Researcher: The target is a DUF4878 domain-containing protein from Sphingomonas sp. SORGH_AS_0879: MNRFVILAIGCVSVGACSKTEKPEDVARAFIVDNAAGRGAEVLERIDPAVRPLAGMMVAAAPKTATSGPPPHGGIKTVEVLDTKTVDPDYAIVETVSHFGDGTEVSRTAKLRRVDGKWYITM

The starting nanobody, numbered sequentially along its chain, is: QVQLQESGGGLVQPGGSLRLSCAASGTLFIFRVMGWYRQAPGKERELVASIIGDYFPNYAESVEGRFTISRDNVKNTLYLQMNSLKPEDTAMYYCRDDNYNSWGQGTQVTVSS

In silico complex, binder last:
């Protein structure tokens, strides 16, 4: 269906958001939260196995990086190009971020499923 | 694998500024951890600054307020803006990519009058 499903729109609906986020939904949310400087949300999506290392780095960050305008006009949309489940608990998601100035950046997410939930991993 | 190439080092007077660059190759992962380390003669290599993604920098206390780490994902380049440089900032500066467990070759920064 629509690959541009805006996660934030789905999550503002009354009732529960998606009961189980798909790997591509987790990757999109990670990119959006990271761009917005939402460190706590970013950390919660990181694989528990690597989270302590990431936590030391994120905990030192101030509440928001409020300096300056976002580079390249900020992220406008995040497109998912492909999702591959390498095995039942490991996925690779290919994304493209579309910036306000018209530039695009392709990025790859690696994800691991832990207790039925997908996490960003290294 | 990834290739990391530092540039921008040099000789500068106390109070001066330099901007280091680290051009990186390889896949852009959304969970990407990169950083700058330095090693002065006779000392251990120490973390100077690191960044997760675009917005979560971390700094050593000795450089906080003077150095700024940033990243341009379009250019796949990591930066370290160094202001108010002091003689104790003299060191070889290394770029590191945690995702690839890789180091650059380093660029020398020398602060002397």
């Amino acid at each position: 269906m629509n690959r541009f499903v805006i996660l934030a729109i789905g999550c503002v609906s009354v009732g529960a958001c998606s009961k189980t986020e798909k790997p591509e939904d987790v990757a999109r949310a990670f990119i959006v939260d990271n761009a917005a400087g939402r460190g706590a949300e970013v950390l919660e999506r990181i694989d528990p196995a690597v989270r302590p290392l990431a936590g030391m780095m994120v905990a030192a960050a101030p509440k928001t990086a409020t300096s300056g305008p976002p580079p390249h006009g900020g992220i406008k949309t995040v497109e998912v190009l492909d999702t591959k489940t390498v095995d039942p608990d490991y996925a690779i998601v290919e994304t493209v971020s579309h910036f306000g100035d018209g530039t695009e950046v392709s990025r790859t997410a690696k994800l691991r499923r832990v207790d039925g939930k997908w996490y960003i991993t290294m | 694998q990834v290739q990391l190439q530092e540039s921008g080092g040099g000789l500068v007077q106390p109070g001066g500024s330099l901007r280091l660059s680290c051009a990186a190759s390889g896949t852009l992962f959304i969970f990407r951890v990169m950083g700058w380390y330095r090693q002065a003669p006779g000392k251990e290599r120490e973390l100077v600054a690191s960044i997760i993604g675009d917005y979560f920098p971390n700094y050593a206390e000795s450089v906080e307020g003077r150095f700024t780490i940033s990243r341009d994902n379009v250019k796949n380049t990591l930066y370290l803006q160094m202001n108010s440089l002091k003689p104790e900032d003299t060191a070889m500066y290394y770029c590191r990519d945690d995702n690839y467990n890789s180091w650059g070759q380093g660029t020398q920064v020398t602060v002397s009058s």

Modeller: Every structure and effect here comes from computational prediction, not measurement.

Researcher: Binder Leu28 touches target Arg107, and binder Ile30 sits among target Phe30, Ile31 and Ile120. How do the CDR1 substitutions L28F and I30E affect affinity?

Modeller: Predicted affinity falls sharply. No reliable pose emerges; burying a charge in that greasy patch is a plausible cause, though binder Phe28 may contribute.

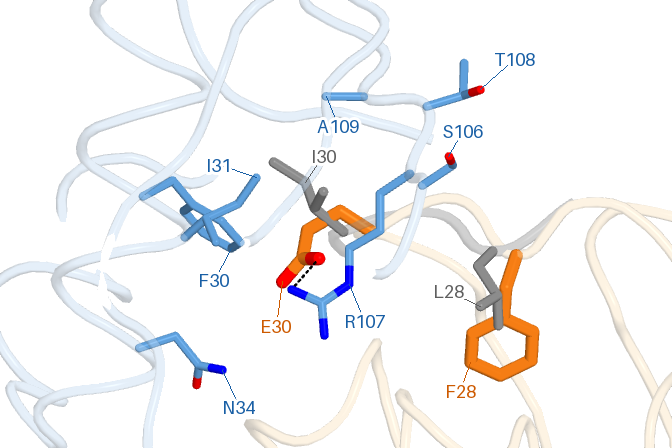
I30E and L28F near target Phe30 and Arg107, with old side chains gray, new ones orange and target residues blue. Throughout, dashed lines are the polar contacts of just the one model drawn; the discussion ignores those that don't recur across predictions.

Researcher: Binder Phe29 touches target Thr108 and Lys110; binder Phe31 meets target Phe30, Ile46 and Ile120. Would I regret ordering F29L with F31T?

Modeller: Probably; predicted binding gets much worse. The binder's placement becomes uncertain, so the contacts don't show which substitution is responsible.

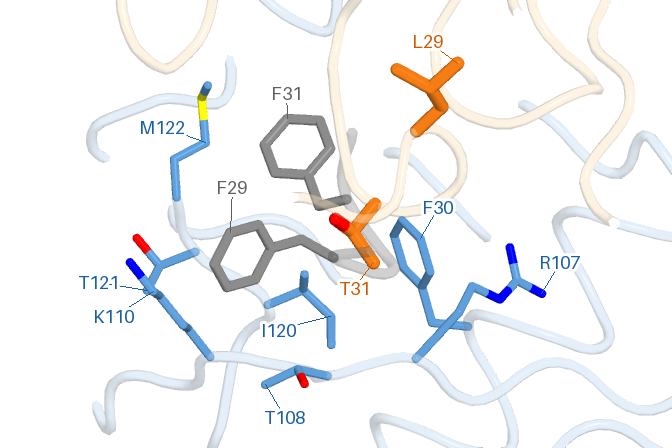
F31T and F29L, superimposed, near target Phe30, Lys110 and Ile120.

Researcher: CDR2's Ile52 rests on target Ala54 and Met57, and CDR3's Asn99 on target Met122. Does I52Y with N99M raise binding?

Modeller: No, it greatly lowers predicted binding. There is no dependable pose. Tyrosine may be too bulky, but the substitutions can't be separated.

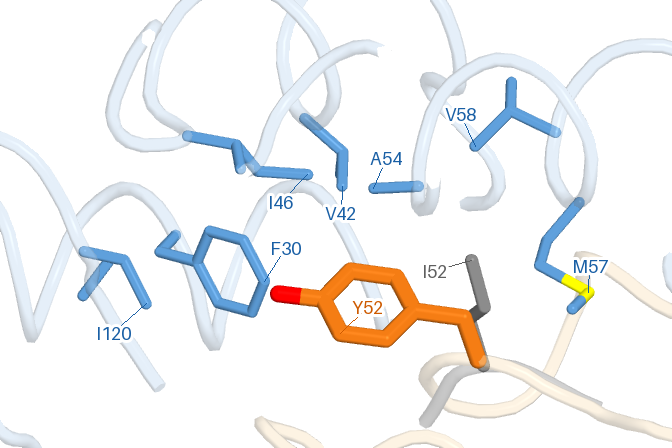
I52Y near target Ala54 and Met57.

Researcher: Binder Ile30 occupies the hydrophobic patch, and CDR2's Tyr55 touches target Asn34 and Ala35. After I30F and Y55D, how well does it bind?

Modeller: Much less well, by prediction. No convincing complex forms, possibly through crowding at binder position 30 or the new charge at 55.

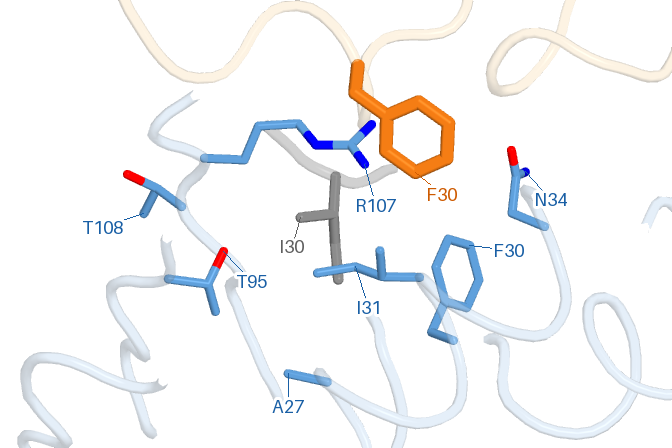
I30F, superimposed, near target Phe30, Ile31 and Arg107.

Researcher: Besides touching target Arg107, binder Leu28 shares a backbone hydrogen bond with target Thr108. Evaluate L28N.

Modeller: There is no discernible effect on predicted affinity, so the start remains the incumbent. Asn28 loses the packing but keeps the bond, suggesting that the backbone matters more here.

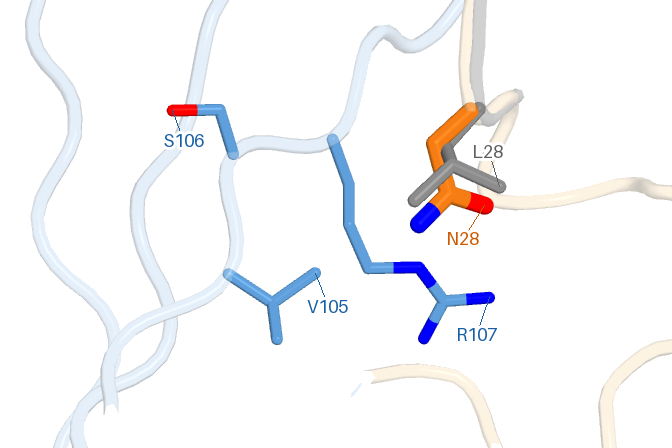
L28N near target Val105, Ser106 and Arg107.

Researcher: Binder Phe31 lies against target Phe30 and Ile120, and CDR2's Phe56 against target Asn34, Gly39, Val42 and Val58. Would I regret F31N with F56W?

Modeller: Not really; predicted binding is about unchanged. Binder Asn31 keeps some packing and hydrogen-bonds to target Thr121's backbone, while Trp56 meets target Val42, Leu43 and Pro62. These gains may offset the lost contacts.

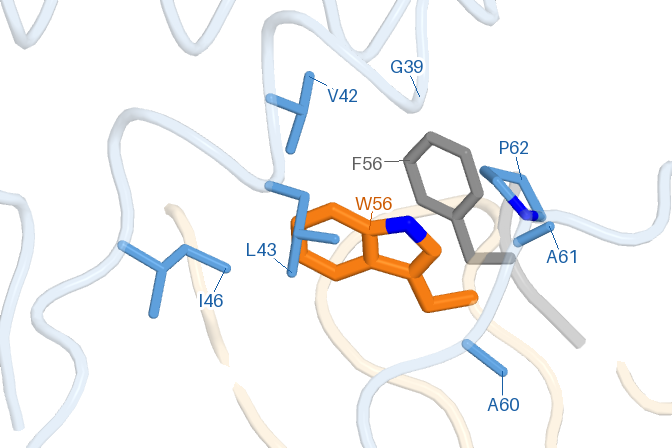
F56W near target Val42, Leu43 and Pro62.

Researcher: Binder Ile52 and Phe56 cover target Met57 and Val42, respectively. Say whether I52N with F56H raises binding.

Modeller: It doesn't; it lowers predicted binding. The binder sits differently, with Asn52 grazing target Ala60 and His56 making no lasting contact. Losing both hydrophobic groups probably loosens CDR2.

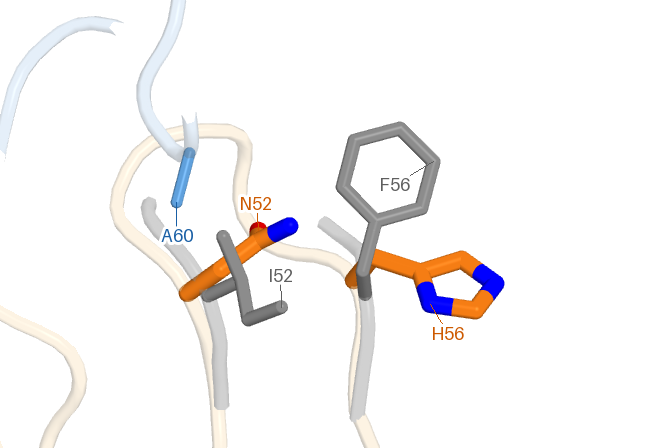
F56H and I52N, superimposed, near target Ala60.

Researcher: Binder Ile30 nestles against target Phe30 and Ile120, and binder Ile52 against target Ala54 and Met57. After I30T and I52W, how well does the candidate bind?

Modeller: It is expected to bind far less well, and finds no settled position. Threonine may be too polar for its patch, or tryptophan too large beside the helix.

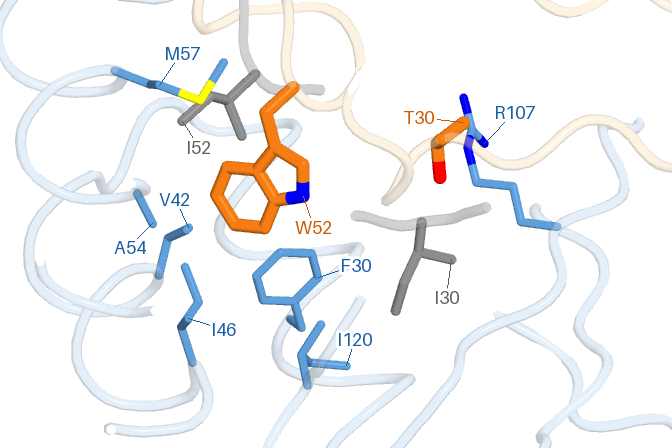
I30T and I52W near target Phe30, Ala54, Met57 and Ile120.

Researcher: Binder Phe56 contacts target Val42, and binder Asn99 target Met122. Evaluate F56Q with N99L.

Modeller: Computed affinity drops steeply. Without a trustworthy pose, the contacts can't explain why.

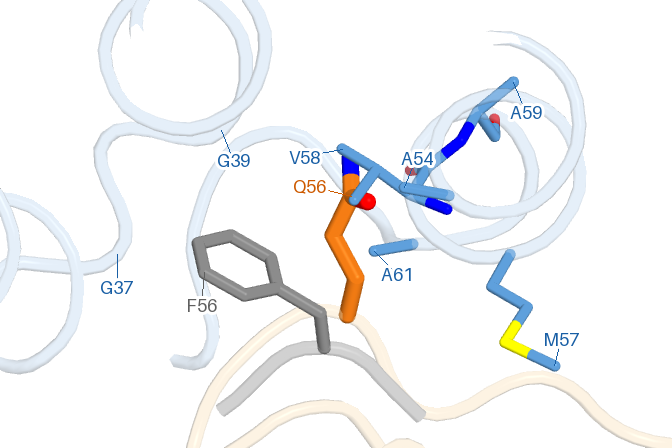
F56Q, superimposed, near target Gly39 and Val58.

Researcher: Binder Phe56's ring lies across target Gly39, Val42 and Val58. Would I regret F56N alone?

Modeller: Not really; modelled binding holds about level. The pose shifts and Asn56 only brushes target Gly39 and Leu43. Binder framework residues Asn73 and Asn76 gain hydrogen bonds to target Arg107, which may compensate.

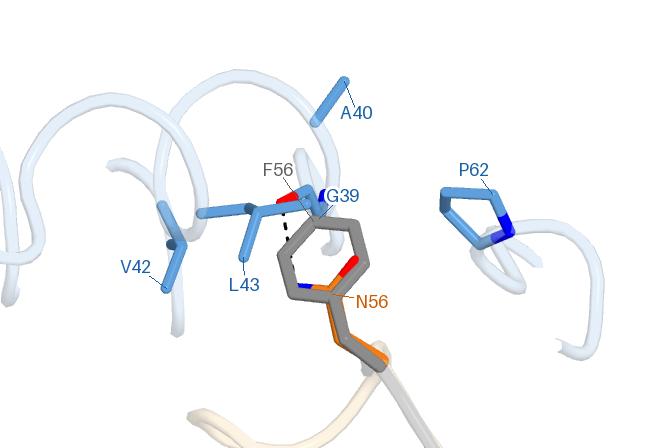
F56N, superimposed, near target Gly39 and Leu43.

Researcher: CDR2's Ser50 grazes target Met57, and binder Asn99 rests on target Met122. Does S50P with N99P raise binding?

Modeller: No, it lowers predicted binding. Pro50 skims target Met56, Pro99 has no persistent contact, and binder Ile30 loses target Ala27. Either proline may distort the backbone.

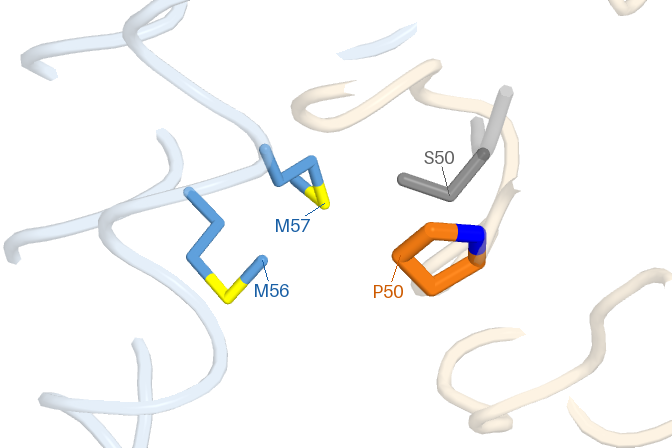
S50P near target Met56 and Met57.

Researcher: Binder Phe31 sits among target Phe30, Ile46 and Ile120, while CDR2's Gly53 just reaches target Asn34. How well does it bind after F31Y and G53T?

Modeller: Far less well, the prediction says, with no clear pose. Tyrosine's hydroxyl may suit the hydrophobic site poorly, or the two larger residues may crowd it.

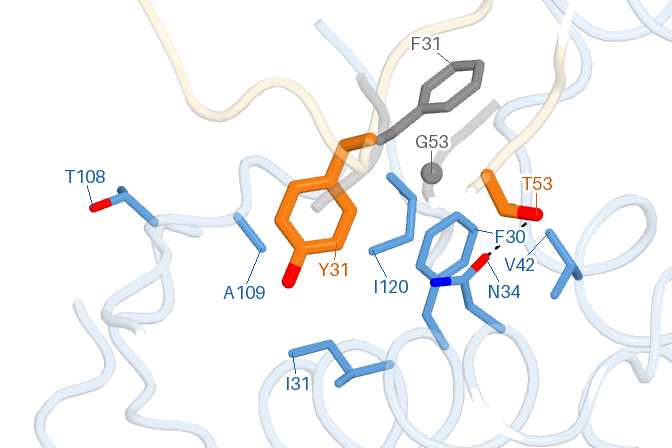
F31Y and G53T near target Phe30, Asn34 and Ile120.

Researcher: Binder Gly53 brushes target Asn34, and binder Asn99 meets target Met122. Evaluate G53R with N99Y.

Modeller: Predicted affinity decreases greatly. The complex is poorly defined; either large side chain may lack room.

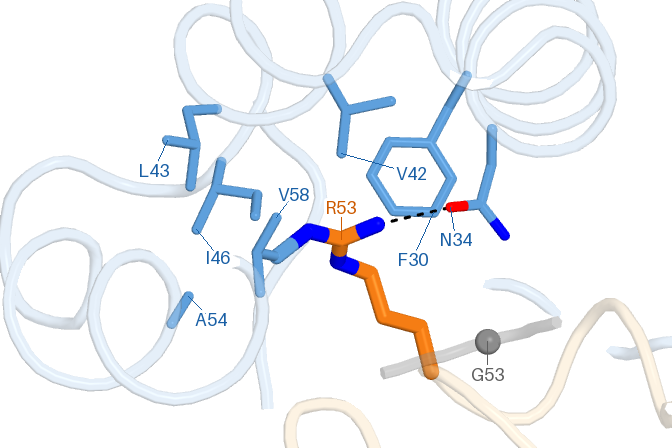
G53R near target Phe30, Asn34 and Val42.

Researcher: Binder Phe56 spans target Asn34, Gly39, Val42 and Val58. Would I regret ordering F56I?

Modeller: Not really; expected binding is much the same, and the start is still the incumbent. Ile56 keeps both valine contacts, and binder Val33 picks up target Met122. The ring seems dispensable.

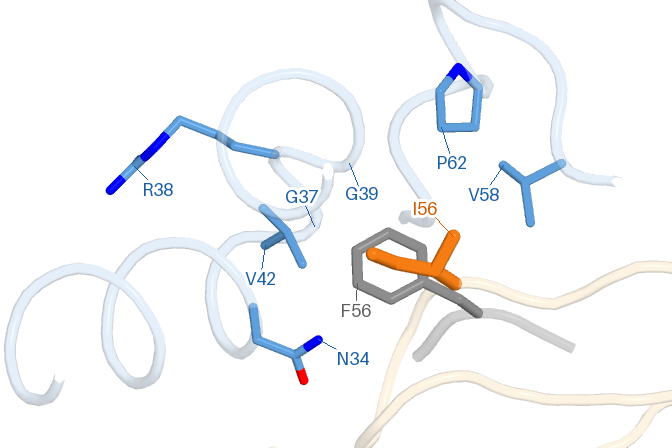
F56I near target Val42 and Val58.

Researcher: Binder Phe29 lies on target Thr108 and Lys110, and binder Ile30 reaches target Ala27, Phe30 and Ile120. Say whether F29D with I30V raises binding.

Modeller: It does in the prediction, and this candidate becomes the incumbent. Asp29 forms a salt bridge with target Lys110. Val30 loses target Ala27 and Ile120, but keeps target Phe30, Ile31 and the backbone bond to Thr108. Charge pairing is a plausible reason, though neither substitution appears alone.

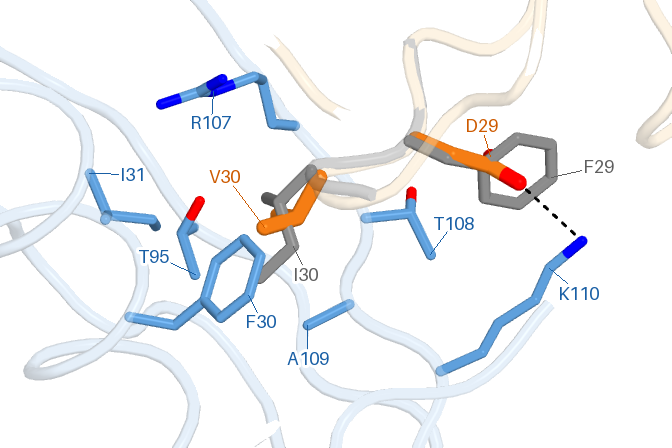
I30V and F29D near target Phe30, Thr108 and Lys110.

Researcher: In this incumbent, binder Phe31 touches target Phe30, Ile46, Ile120 and Met122. After F31L, how well does it bind?

Modeller: About as well as before, by prediction, so the incumbent stays. Leu31 trades target Phe30 for Thr121 and keeps the rest, suggesting an aliphatic side chain suffices.

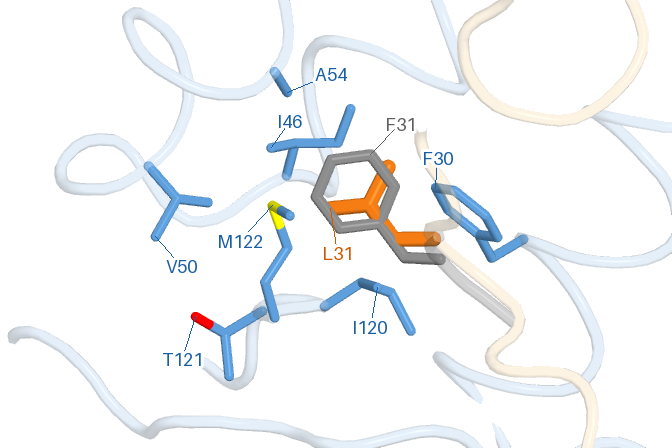
F31L near target Ile46, Ile120 and Met122.

Researcher: Binder Phe31 has those same neighbours, while binder Gly53 now makes no consistent contact. Evaluate F31L together with G53T.

Modeller: Predicted affinity increases, and both substitutions join the incumbent. Leu31 holds all the ring's contacts and adds target Thr121. Thr53 lightly touches target Phe30, Asn34 and Val42, and binder Tyr55 gains a hydrogen bond to target Asn34's backbone. Since F31L alone is neutral, threonine probably supplies the gain, perhaps by filling a gap. Its poor showing alongside F31Y suggests that this depends on its neighbours.

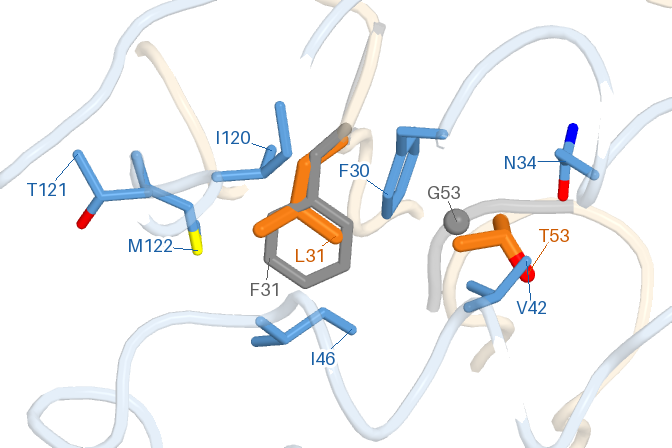
F31L and G53T near target Phe30, Asn34 and Ile120.

Researcher: Binder Tyr55 now hydrogen-bonds to the backbones of target Asn34 and Gly37, and also touches target Pro62 and Ala65. Would I regret Y55L?

Modeller: No, it improves predicted binding and is kept. Leu55 gives up those bonds but still rests against target Asn34 and Gly37. Binder Thr53 gains a hydrogen bond to target Asn34, binder Phe56 regains target Val42, and binder Arg32 no longer sits near the like-charged target Arg107. The smaller residue may let CDR2 settle.

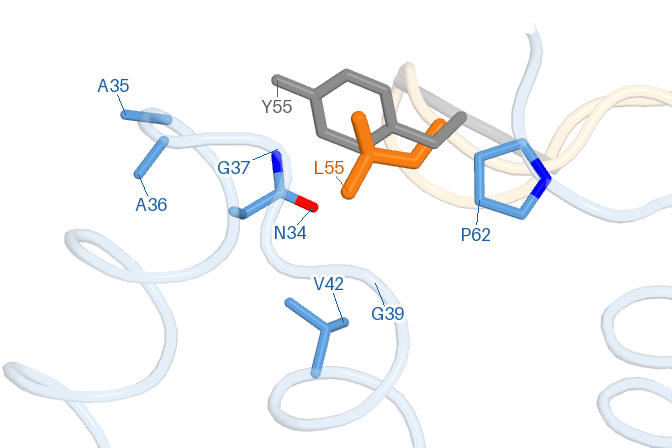
Y55L near target Asn34 and Gly37.

Researcher: Which design is best overall?

Modeller: The one carrying F29D, I30V, F31L, G53T and Y55L, predicted to bind far better than the start: QVQLQESGGGLVQPGGSLRLSCAASGTLDVLRVMGWYRQAPGKERELVASIITDLFPNYAESVEGRFTISRDNVKNTLYLQMNSLKPEDTAMYYCRDDNYNSWGQGTQVTVSS

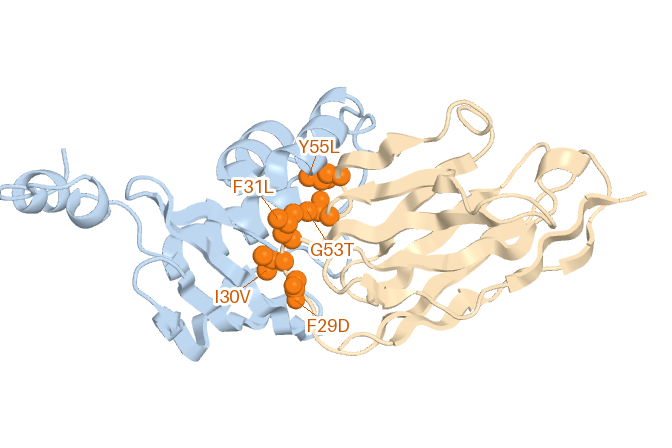
The final complex, with the target pale blue, the binder pale orange and the substituted side chains as orange spheres.

Researcher: What does this target want from a binder?

Modeller: The predictions favor a CDR1 whose backbone, at positions 28 and 30, pairs with the target strand at Thr108. They favor aspartate at binder 29 facing target Lys110, with valine or isoleucine at 30 and leucine or phenylalanine at 31 covering target Phe30 and Ile120.

In CDR2, they favor isoleucine at 52 against target Ala54 and Met57, and threonine at 53 and leucine at 55 beside target Asn34, at least when binder 31 is leucine. Binder position 56 tolerates varied side chains.

They argue against polar or aromatic residues at binder 30 and 52, and against replacing binder Asn99, though all of that evidence comes from paired substitutions.